Researcher: The target is ABC-three component system middle component 7, from Eubacteriales.

Target sequence: MKIPSKVISYKESSFSKYSGMLQLLLQREYTPLSLYDELKEMFNGINDYLDALDGLYALRAIEFDEERGVLTYVKGNL

Starting minibinder: MSEKEEIEKRFLKSIAGYATLVKAFNLDIDEAIDRLVSIARAMGVVDDDEVSDEELREYIKELLEKYIAKQ

Predicted structure:
């Protein structure tokens, strides 16, 4: 059985999309919905976006702020 | 705060963020839970031999449903 659950698997599967998402998050904060709306032409639907979002969470590169309802970039983890 | 506790707090935030996505996109809750299990394992929230996948799924399900109900 192979399980591509390692950090390396996440990095290899969505790298170009990570760059686009992080470039926006470095400029300002977005809700999970508004980030998708801004980038939806990059993704082939919501599952493609979720795959990339999952990867950024797993890499500890982003964080959700519960009080403001937005995603933020976490410096120093990539 | 320990590194482990920090990672746990960050993971809890990702569950809260997923609740927003579940409601906005009407996502299948079981699929969302599976994604969060994968995230938790990758982040190192708990060791594989400390908590089974089924136990982790139940923990995540309880929190995810709680966050969804709050919105």
């Amino acid at each position: 059985m192979k399980i591509p659950s390692k950090v390396i698997s996440y990095k290899e599967s969505s790298f170009s999309k990570y760059s686009g998402m992080l470039q926006l998050l470095l400029q300002r904060e977005y809700t999970p919905l508004s980030l998708y709306d801004e980038l939806k032409e990059m993704f082939n639907g919501i599952n493609d976006y979720l795959d990339a979002l999952d990867g950024l969470y797993a890499l500890r590169a982003i964080e959700f702020d519960e009080e403001r309802g937005v995603l933020t970039y976490v410096k120093g983890n990539l | 705060m320990s590194e482990k506790e920090e990672i746990e707090k960050r993971f809890l935030k990702s569950i809260a963020g997923y609740a927003t996505l579940v409601k906005a996109f009407n996502l299948d809750i079981d699929e969302a839970i599976d994604r969060l299990v994968s995230i938790a394992r990758a982040m190192g929230v708990v060791d594989d031999d400390e908590v089974s996948d089924e136990e982790l799924r139940e923990y995540i399900k309880e929190l995810l449903e709680k966050y969804i109900a709050k919105q």

Modeller: Every structure and effect on binding here is a model's plausible estimate, not a measurement.

Researcher: With the starting design as the template, the running best, what happens when the binder carries leucine 27 to alanine and arginine 35 to lysine? Leu27, in a loop, touches target Leu50. Arg35, in helix 2, lies against target Leu50 and Asp54 and forms salt bridges with Asp51 and Asp54.

Modeller: Predicted binding deteriorates sharply. The model cannot place this variant reliably, so there are no new contacts to read, and neither replacement can be singled out.

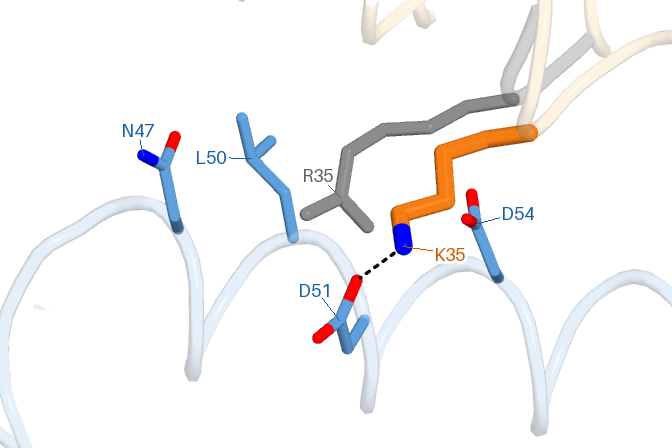
Arginine 35 to lysine near target Leu50, Asp51 and Asp54, with the old side chain gray, the new one orange and target residues blue. Only one of the repeated predictions is pictured each time, with dashes for its possible hydrogen bonds; only those that persist from model to model count as bonds in the text.

Researcher: True or false: isoleucine 7 to leucine with methionine 43 to isoleucine would outperform the template. Ile7, in helix 1, touches target Arg60. Met43, in helix 2, touches target Ala58 and Arg60, with a backbone hydrogen bond to Arg60.

Modeller: False, the two are predicted to roughly tie, so the template stays. Both new hydrophobic side chains keep the old contacts, and the backbone bond survives.

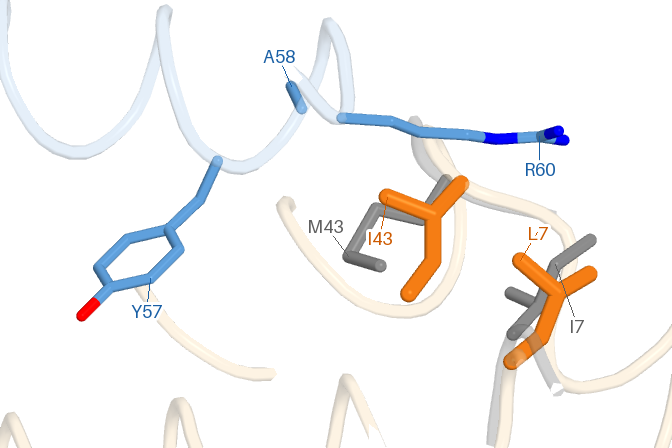
Methionine 43 to isoleucine and isoleucine 7 to leucine, with target Tyr57, Ala58 and Arg60.

Researcher: Does arginine 35 to histidine, at the salt bridges to target Asp51 and Asp54, improve complementarity?

Modeller: No, computed binding is about unchanged. His35 still lies against target Leu50 and Asp54 and hydrogen-bonds to Asp54, while binder Phe25 gains contact with target Tyr49. These may compensate for the lost salt bridges.

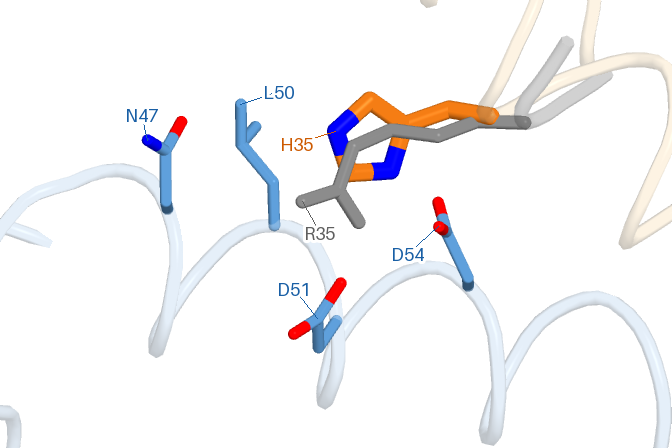
Arginine 35 to histidine beside target Leu50, Asp51 and Asp54.

Researcher: Does tyrosine 18 to methionine bind less or more avidly than the template? Tyr18, in helix 1, rests against target Asp54 and hydrogen-bonds to it.

Modeller: Less avidly, by prediction. Met18 only grazes the aspartate and has no hydroxyl to donate a hydrogen bond, which probably explains the loss.

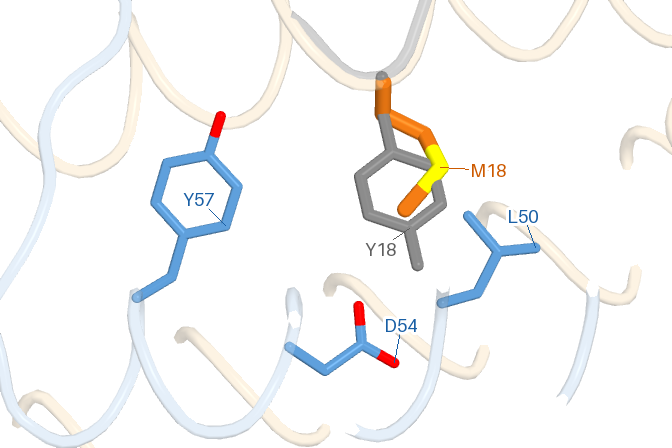
Tyrosine 18 to methionine, with target Leu50, Asp54 and Tyr57.

Researcher: Is binding gained or reduced with tyrosine 18 to glutamine, at that same contact with target Asp54?

Modeller: Greatly reduced, in the prediction. Gln18 keeps a hydrogen bond to Asp54 but loses the close packing. The bond alone seems insufficient, so tyrosine's rigid ring probably matters too.

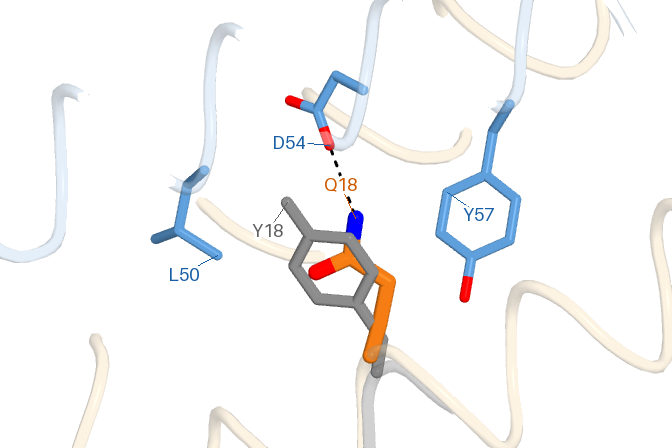
Tyrosine 18 to glutamine, with target Leu50, Asp54 and Tyr57.

Researcher: What happens with isoleucine 7 to methionine and tyrosine 18 to glutamate? The old residues meet target Arg60 and Asp54, respectively.

Modeller: Binding probably deteriorates a great deal. Met7 retains the Arg60 contact, while Glu18 brings negative charge close to Asp54. Repulsion and the missing ring are the likely causes, though this pair doesn't isolate them.

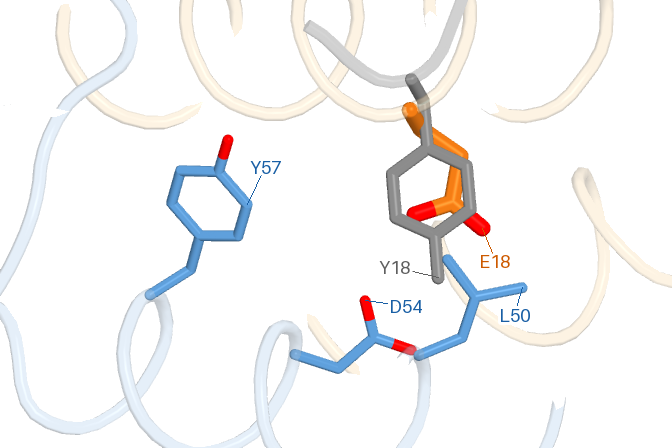
Tyrosine 18 to glutamate near target Leu50, Asp54 and Tyr57.

Researcher: True or false: isoleucine 7 to leucine alone, against target Arg60, would outperform the template.

Modeller: True, it is predicted to, and it becomes the template. Leu7 still touches Arg60, while binder Arg10 gains packing with target Glu63 and binder Leu27 with target Ile46. Leucine suits helices better than isoleucine and may seat the binder more snugly. The earlier tie suggests that isoleucine at 43 cancels this benefit.

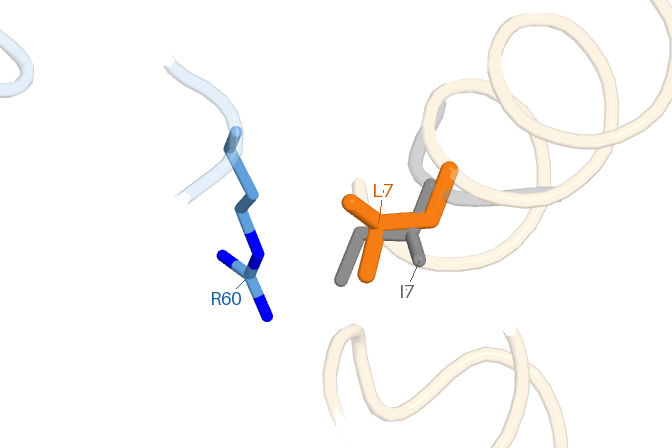
Isoleucine 7 to leucine beside target Arg60.

Researcher: Do lysine 13 to serine and serine 14 to glutamine, both in helix 1, improve complementarity? Lys13 forms a salt bridge with target Glu63 and touches Phe64, and Ser14 touches target Tyr57.

Modeller: No, predicted binding worsens. The Phe64 and Tyr57 contacts persist, but the salt bridge goes. Binder Arg10, Leu27 and Ala42 also lose packing with target Arg60, Leu50 and Ala58, respectively. The longer glutamine might shift the helix, but the replacements can't be separated.

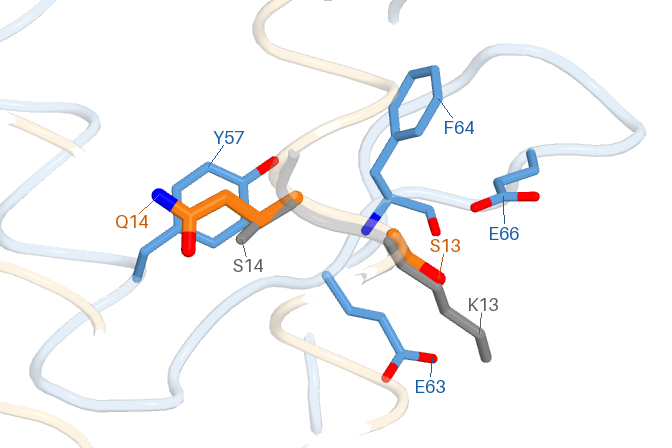
Lysine 13 to serine and serine 14 to glutamine, with target Tyr57, Glu63 and Phe64.

Researcher: Does lysine 13 to arginine with alanine 16 to arginine bind less or more avidly? Lys13 meets target Glu63 and Phe64, and Ala16, also in helix 1, sits against target Phe64 and Glu66.

Modeller: Less avidly, the model suggests. Arg13 keeps the salt bridge but leaves Phe64, and Arg16 keeps alanine's contacts and adds a salt bridge to Glu66. Packing elsewhere is both gained and lost, so the contacts don't clearly explain the decline.

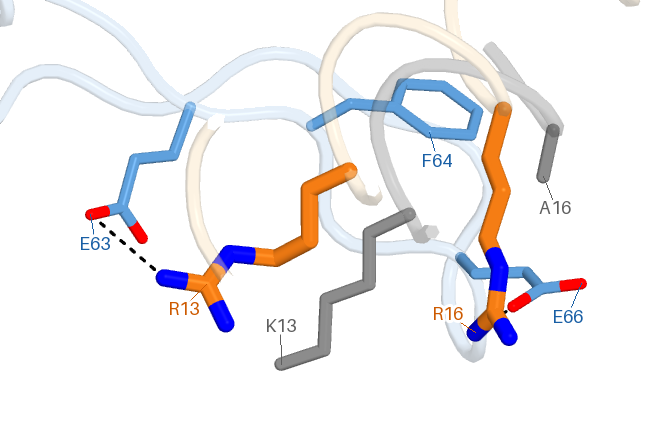
Lysine 13 to arginine and alanine 16 to arginine, with target Glu63, Phe64 and Glu66.

Researcher: Is binding gained or reduced with phenylalanine 25 to tyrosine and arginine 35 to isoleucine? Phe25, in helix 1, nestles against target Leu33, Tyr36 and Ile46, while Arg35 pairs with target Asp51 and Asp54.

Modeller: Predicted binding is severely reduced, and no dependable complex emerges. A hydroxyl may fit poorly in that hydrophobic patch, and isoleucine offers the aspartates no polar partner. Either could be responsible.

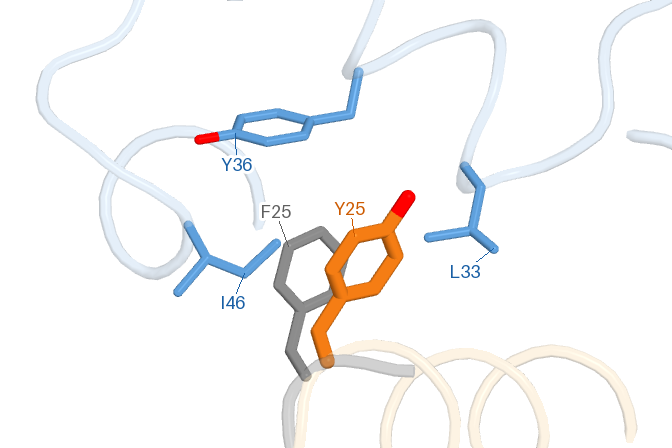
Phenylalanine 25 to tyrosine, overlaid on the template's pose, with target Leu33, Tyr36 and Ile46.

Researcher: What happens with arginine 35 to lysine alone, facing target Leu50, Asp51 and Asp54?

Modeller: Binding probably deteriorates drastically, with the binder's placement again uncertain. Positive charge is evidently not enough. Arginine and the tolerated histidine both have flat, hydrogen-bonding groups, so shape may matter. Lysine could also account for the first variant's result.

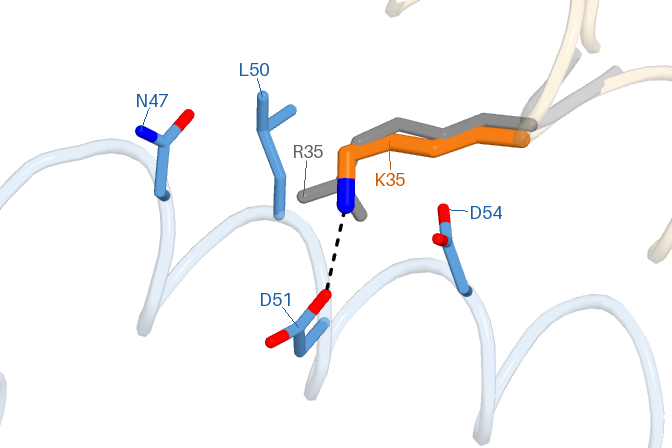
Arginine 35 to lysine near target Leu50, Asp51 and Asp54.

Researcher: True or false: lysine 13 to glycine with serine 14 to threonine would outperform the template. Lys13 meets target Glu63 and Phe64, and Ser14 meets target Tyr57.

Modeller: True, according to the prediction, and both are carried forward. Gly13 only brushes target Phe64 and Glu66, Thr14 lies against Tyr57, and binder Arg10 loses its packing and hydrogen bond with target Arg60. Threonine's extra methyl may suit the aromatic ring, but the contacts don't explain the gain. The salt bridge from position 13 appears dispensable.

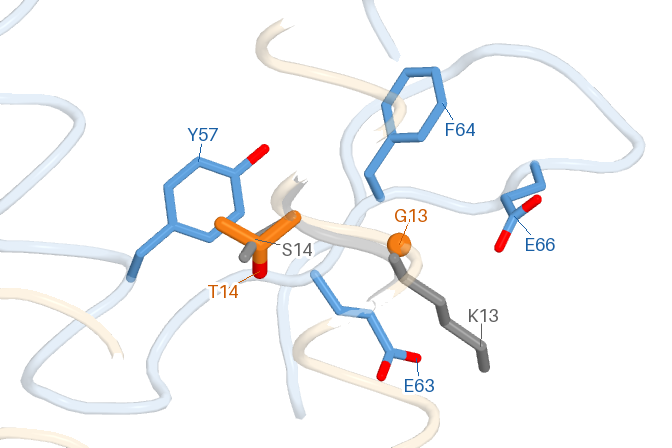
Lysine 13 to glycine and serine 14 to threonine, with target Tyr57, Glu63, Phe64 and Glu66.

Researcher: Do arginine 10 to lysine and alanine 24 to glycine, both in helix 1, improve complementarity? Arg10 touches target Val74 and Glu63, forming a salt bridge with the latter. Ala24 grazes target Leu33.

Modeller: Yes, predicted binding improves, making this the template. Lys10 holds Glu63 but leaves Val74, and Gly24 still grazes Leu33. Binder Thr20 now reaches target Pro32 and Leu33, and binder Leu21 reaches Leu50, though binder Tyr18 and Leu27 lose contact with target Leu50 and Ile46, respectively. The helix may settle closer to the hydrophobic patch, through either replacement or both.

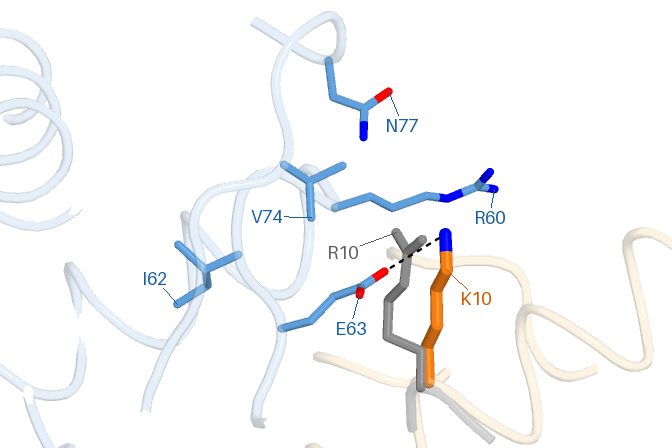
Arginine 10 to lysine, with target Arg60, Glu63 and Val74.

Researcher: Does leucine 12 to methionine with alanine 42 to glutamine bind less or more avidly? Leu12, in helix 1, skims target Glu66, and Ala42, in helix 2, touches target Ala58.

Modeller: About equally avidly, as modelled, so the template stands. Both contacts stay as they are, suggesting that these positions have room to spare.

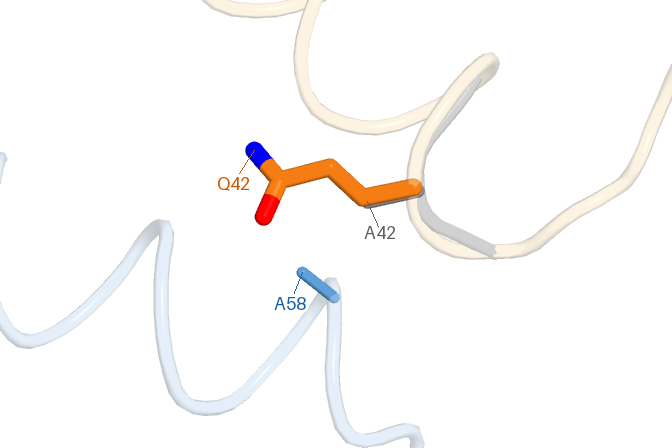
Alanine 42 to glutamine beside target Ala58.

Researcher: Is binding gained or reduced with arginine 35 to glutamate, at the salt bridges to target Asp51 and Asp54?

Modeller: Heavily reduced, in the model. Glu35 puts negative charge near both aspartates, probably turning attraction into repulsion. Binder Tyr18 regains packing with Asp54, but that doesn't compensate.

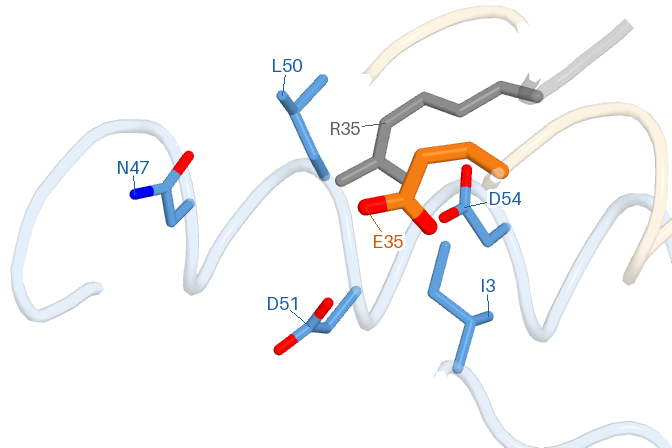
Arginine 35 to glutamate near target Leu50, Asp51 and Asp54.

Researcher: What happens with leucine 12 to methionine and leucine 21 to proline? Leu12 skims target Glu66, and Leu21, in helix 1, rests on target Pro32 and Leu50.

Modeller: Binding probably deteriorates, although the same contacts remain. Met12 has already appeared in a neutral variant, so proline is the likelier cause. It lacks the backbone hydrogen donor that a helix relies on.

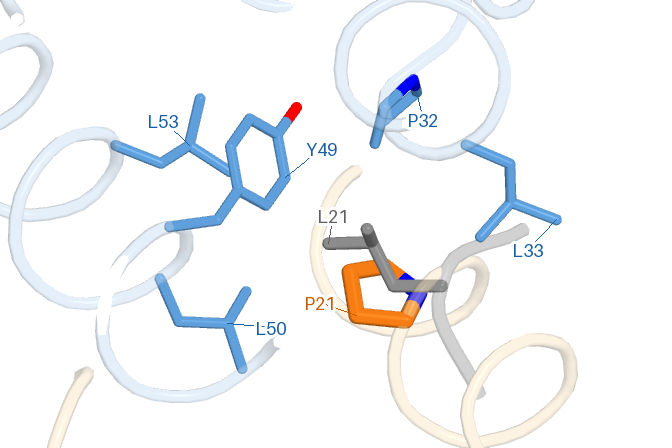
Leucine 21 to proline among target Pro32, Leu33, Leu50 and Leu53.

Researcher: True or false: leucine 21 to arginine with phenylalanine 25 to serine would outperform the template. Leu21 touches target Pro32 and Leu50, and Phe25 touches target Leu33, Tyr36, Ile46 and Tyr49.

Modeller: False, it is expected to underperform badly, and the model finds no convincing way to dock it. Adding charge and removing a large ring plausibly spoil the hydrophobic fit, though each one's share is unknown.

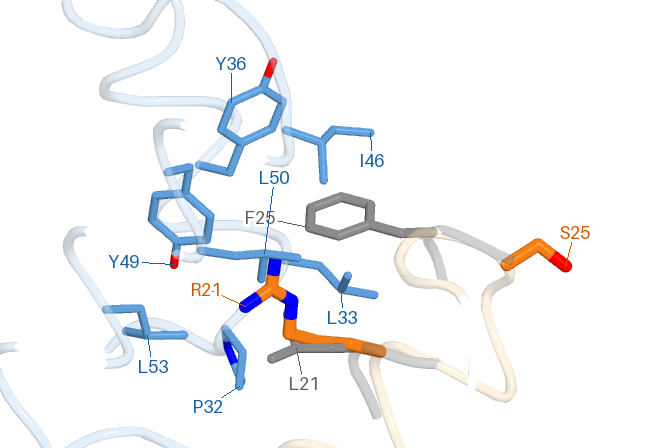
Leucine 21 to arginine and phenylalanine 25 to serine, overlaid on the template's pose, with target Pro32, Leu33, Tyr36, Ile46 and Leu50.

Researcher: Does lysine 10 to alanine improve complementarity? Lys10 lies against target Glu63 and forms a salt bridge with it.

Modeller: No, predicted binding is essentially unchanged. Ala10 hardly reaches target Arg60 or Glu63. Binder Leu21 gains contact with target Leu53, binder Met43 trades its backbone bond with target Arg60 for packing, and binder Ala42 leaves target Ala58. This salt bridge seems expendable too.

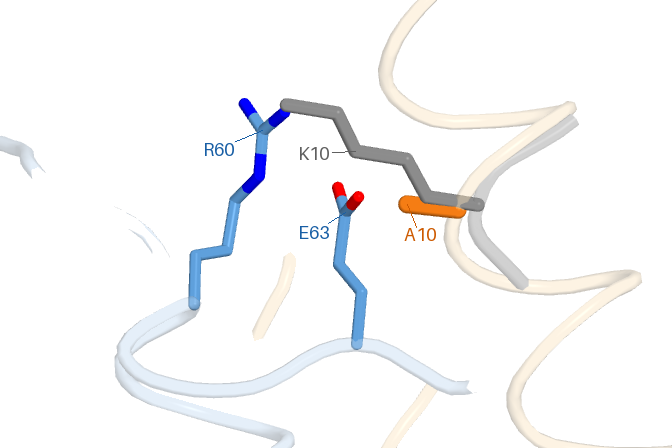
Lysine 10 to alanine, with target Arg60 and Glu63.

Researcher: Does alanine 42 to isoleucine, against target Ala58, bind less or more avidly?

Modeller: About equally avidly, by prediction, so it isn't kept. Ile42 touches the same alanine, and its extra bulk apparently finds nothing more to grip.

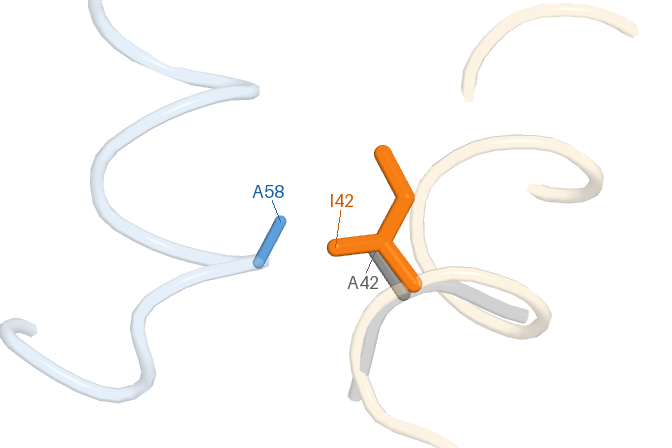
Alanine 42 to isoleucine beside target Ala58.

Researcher: Which design is best overall?

Modeller: The template carrying isoleucine 7 to leucine, arginine 10 to lysine, lysine 13 to glycine, serine 14 to threonine and alanine 24 to glycine. It is predicted to bind far better than the start, and the model is confident of its interface.

Final sequence: MSEKEELEKKFLGTIAGYATLVKGFNLDIDEAIDRLVSIARAMGVVDDDEVSDEELREYIKELLEKYIAKQ

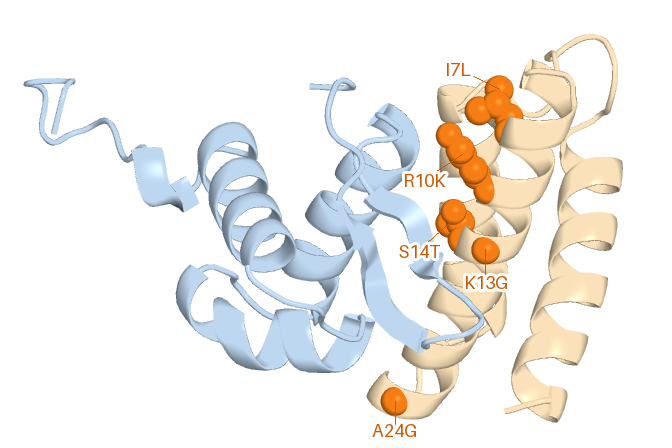
The whole final complex, with the target pale blue, the binder pale orange and side chains that differ from the start as orange spheres.

Researcher: What does this target want from a binder?

Modeller: The predictions favor hydrophobic cover for the target's Pro32, Leu33, Tyr36, Ile46, Tyr49 and Leu50, supplied by binder Leu21, Phe25 and Leu27, with help from Thr20. At target Asp51 and Asp54, they favor binder Tyr18, with its ring and hydroxyl, and arginine at 35, where histidine also serves.

Leucine is preferred at binder position 7, against target Arg60. The compact Gly13, Thr14 and Gly24 belong to improved variants, but their individual contributions are unresolved. Binder positions 10, 12 and 42 look tolerant, and salt bridges to target Glu63 seem optional.

The predictions argue against acidic residues facing the aspartates, lysine at 35, flexible substitutes for Tyr18, and probably proline at 21 or polar side chains on the hydrophobic patch.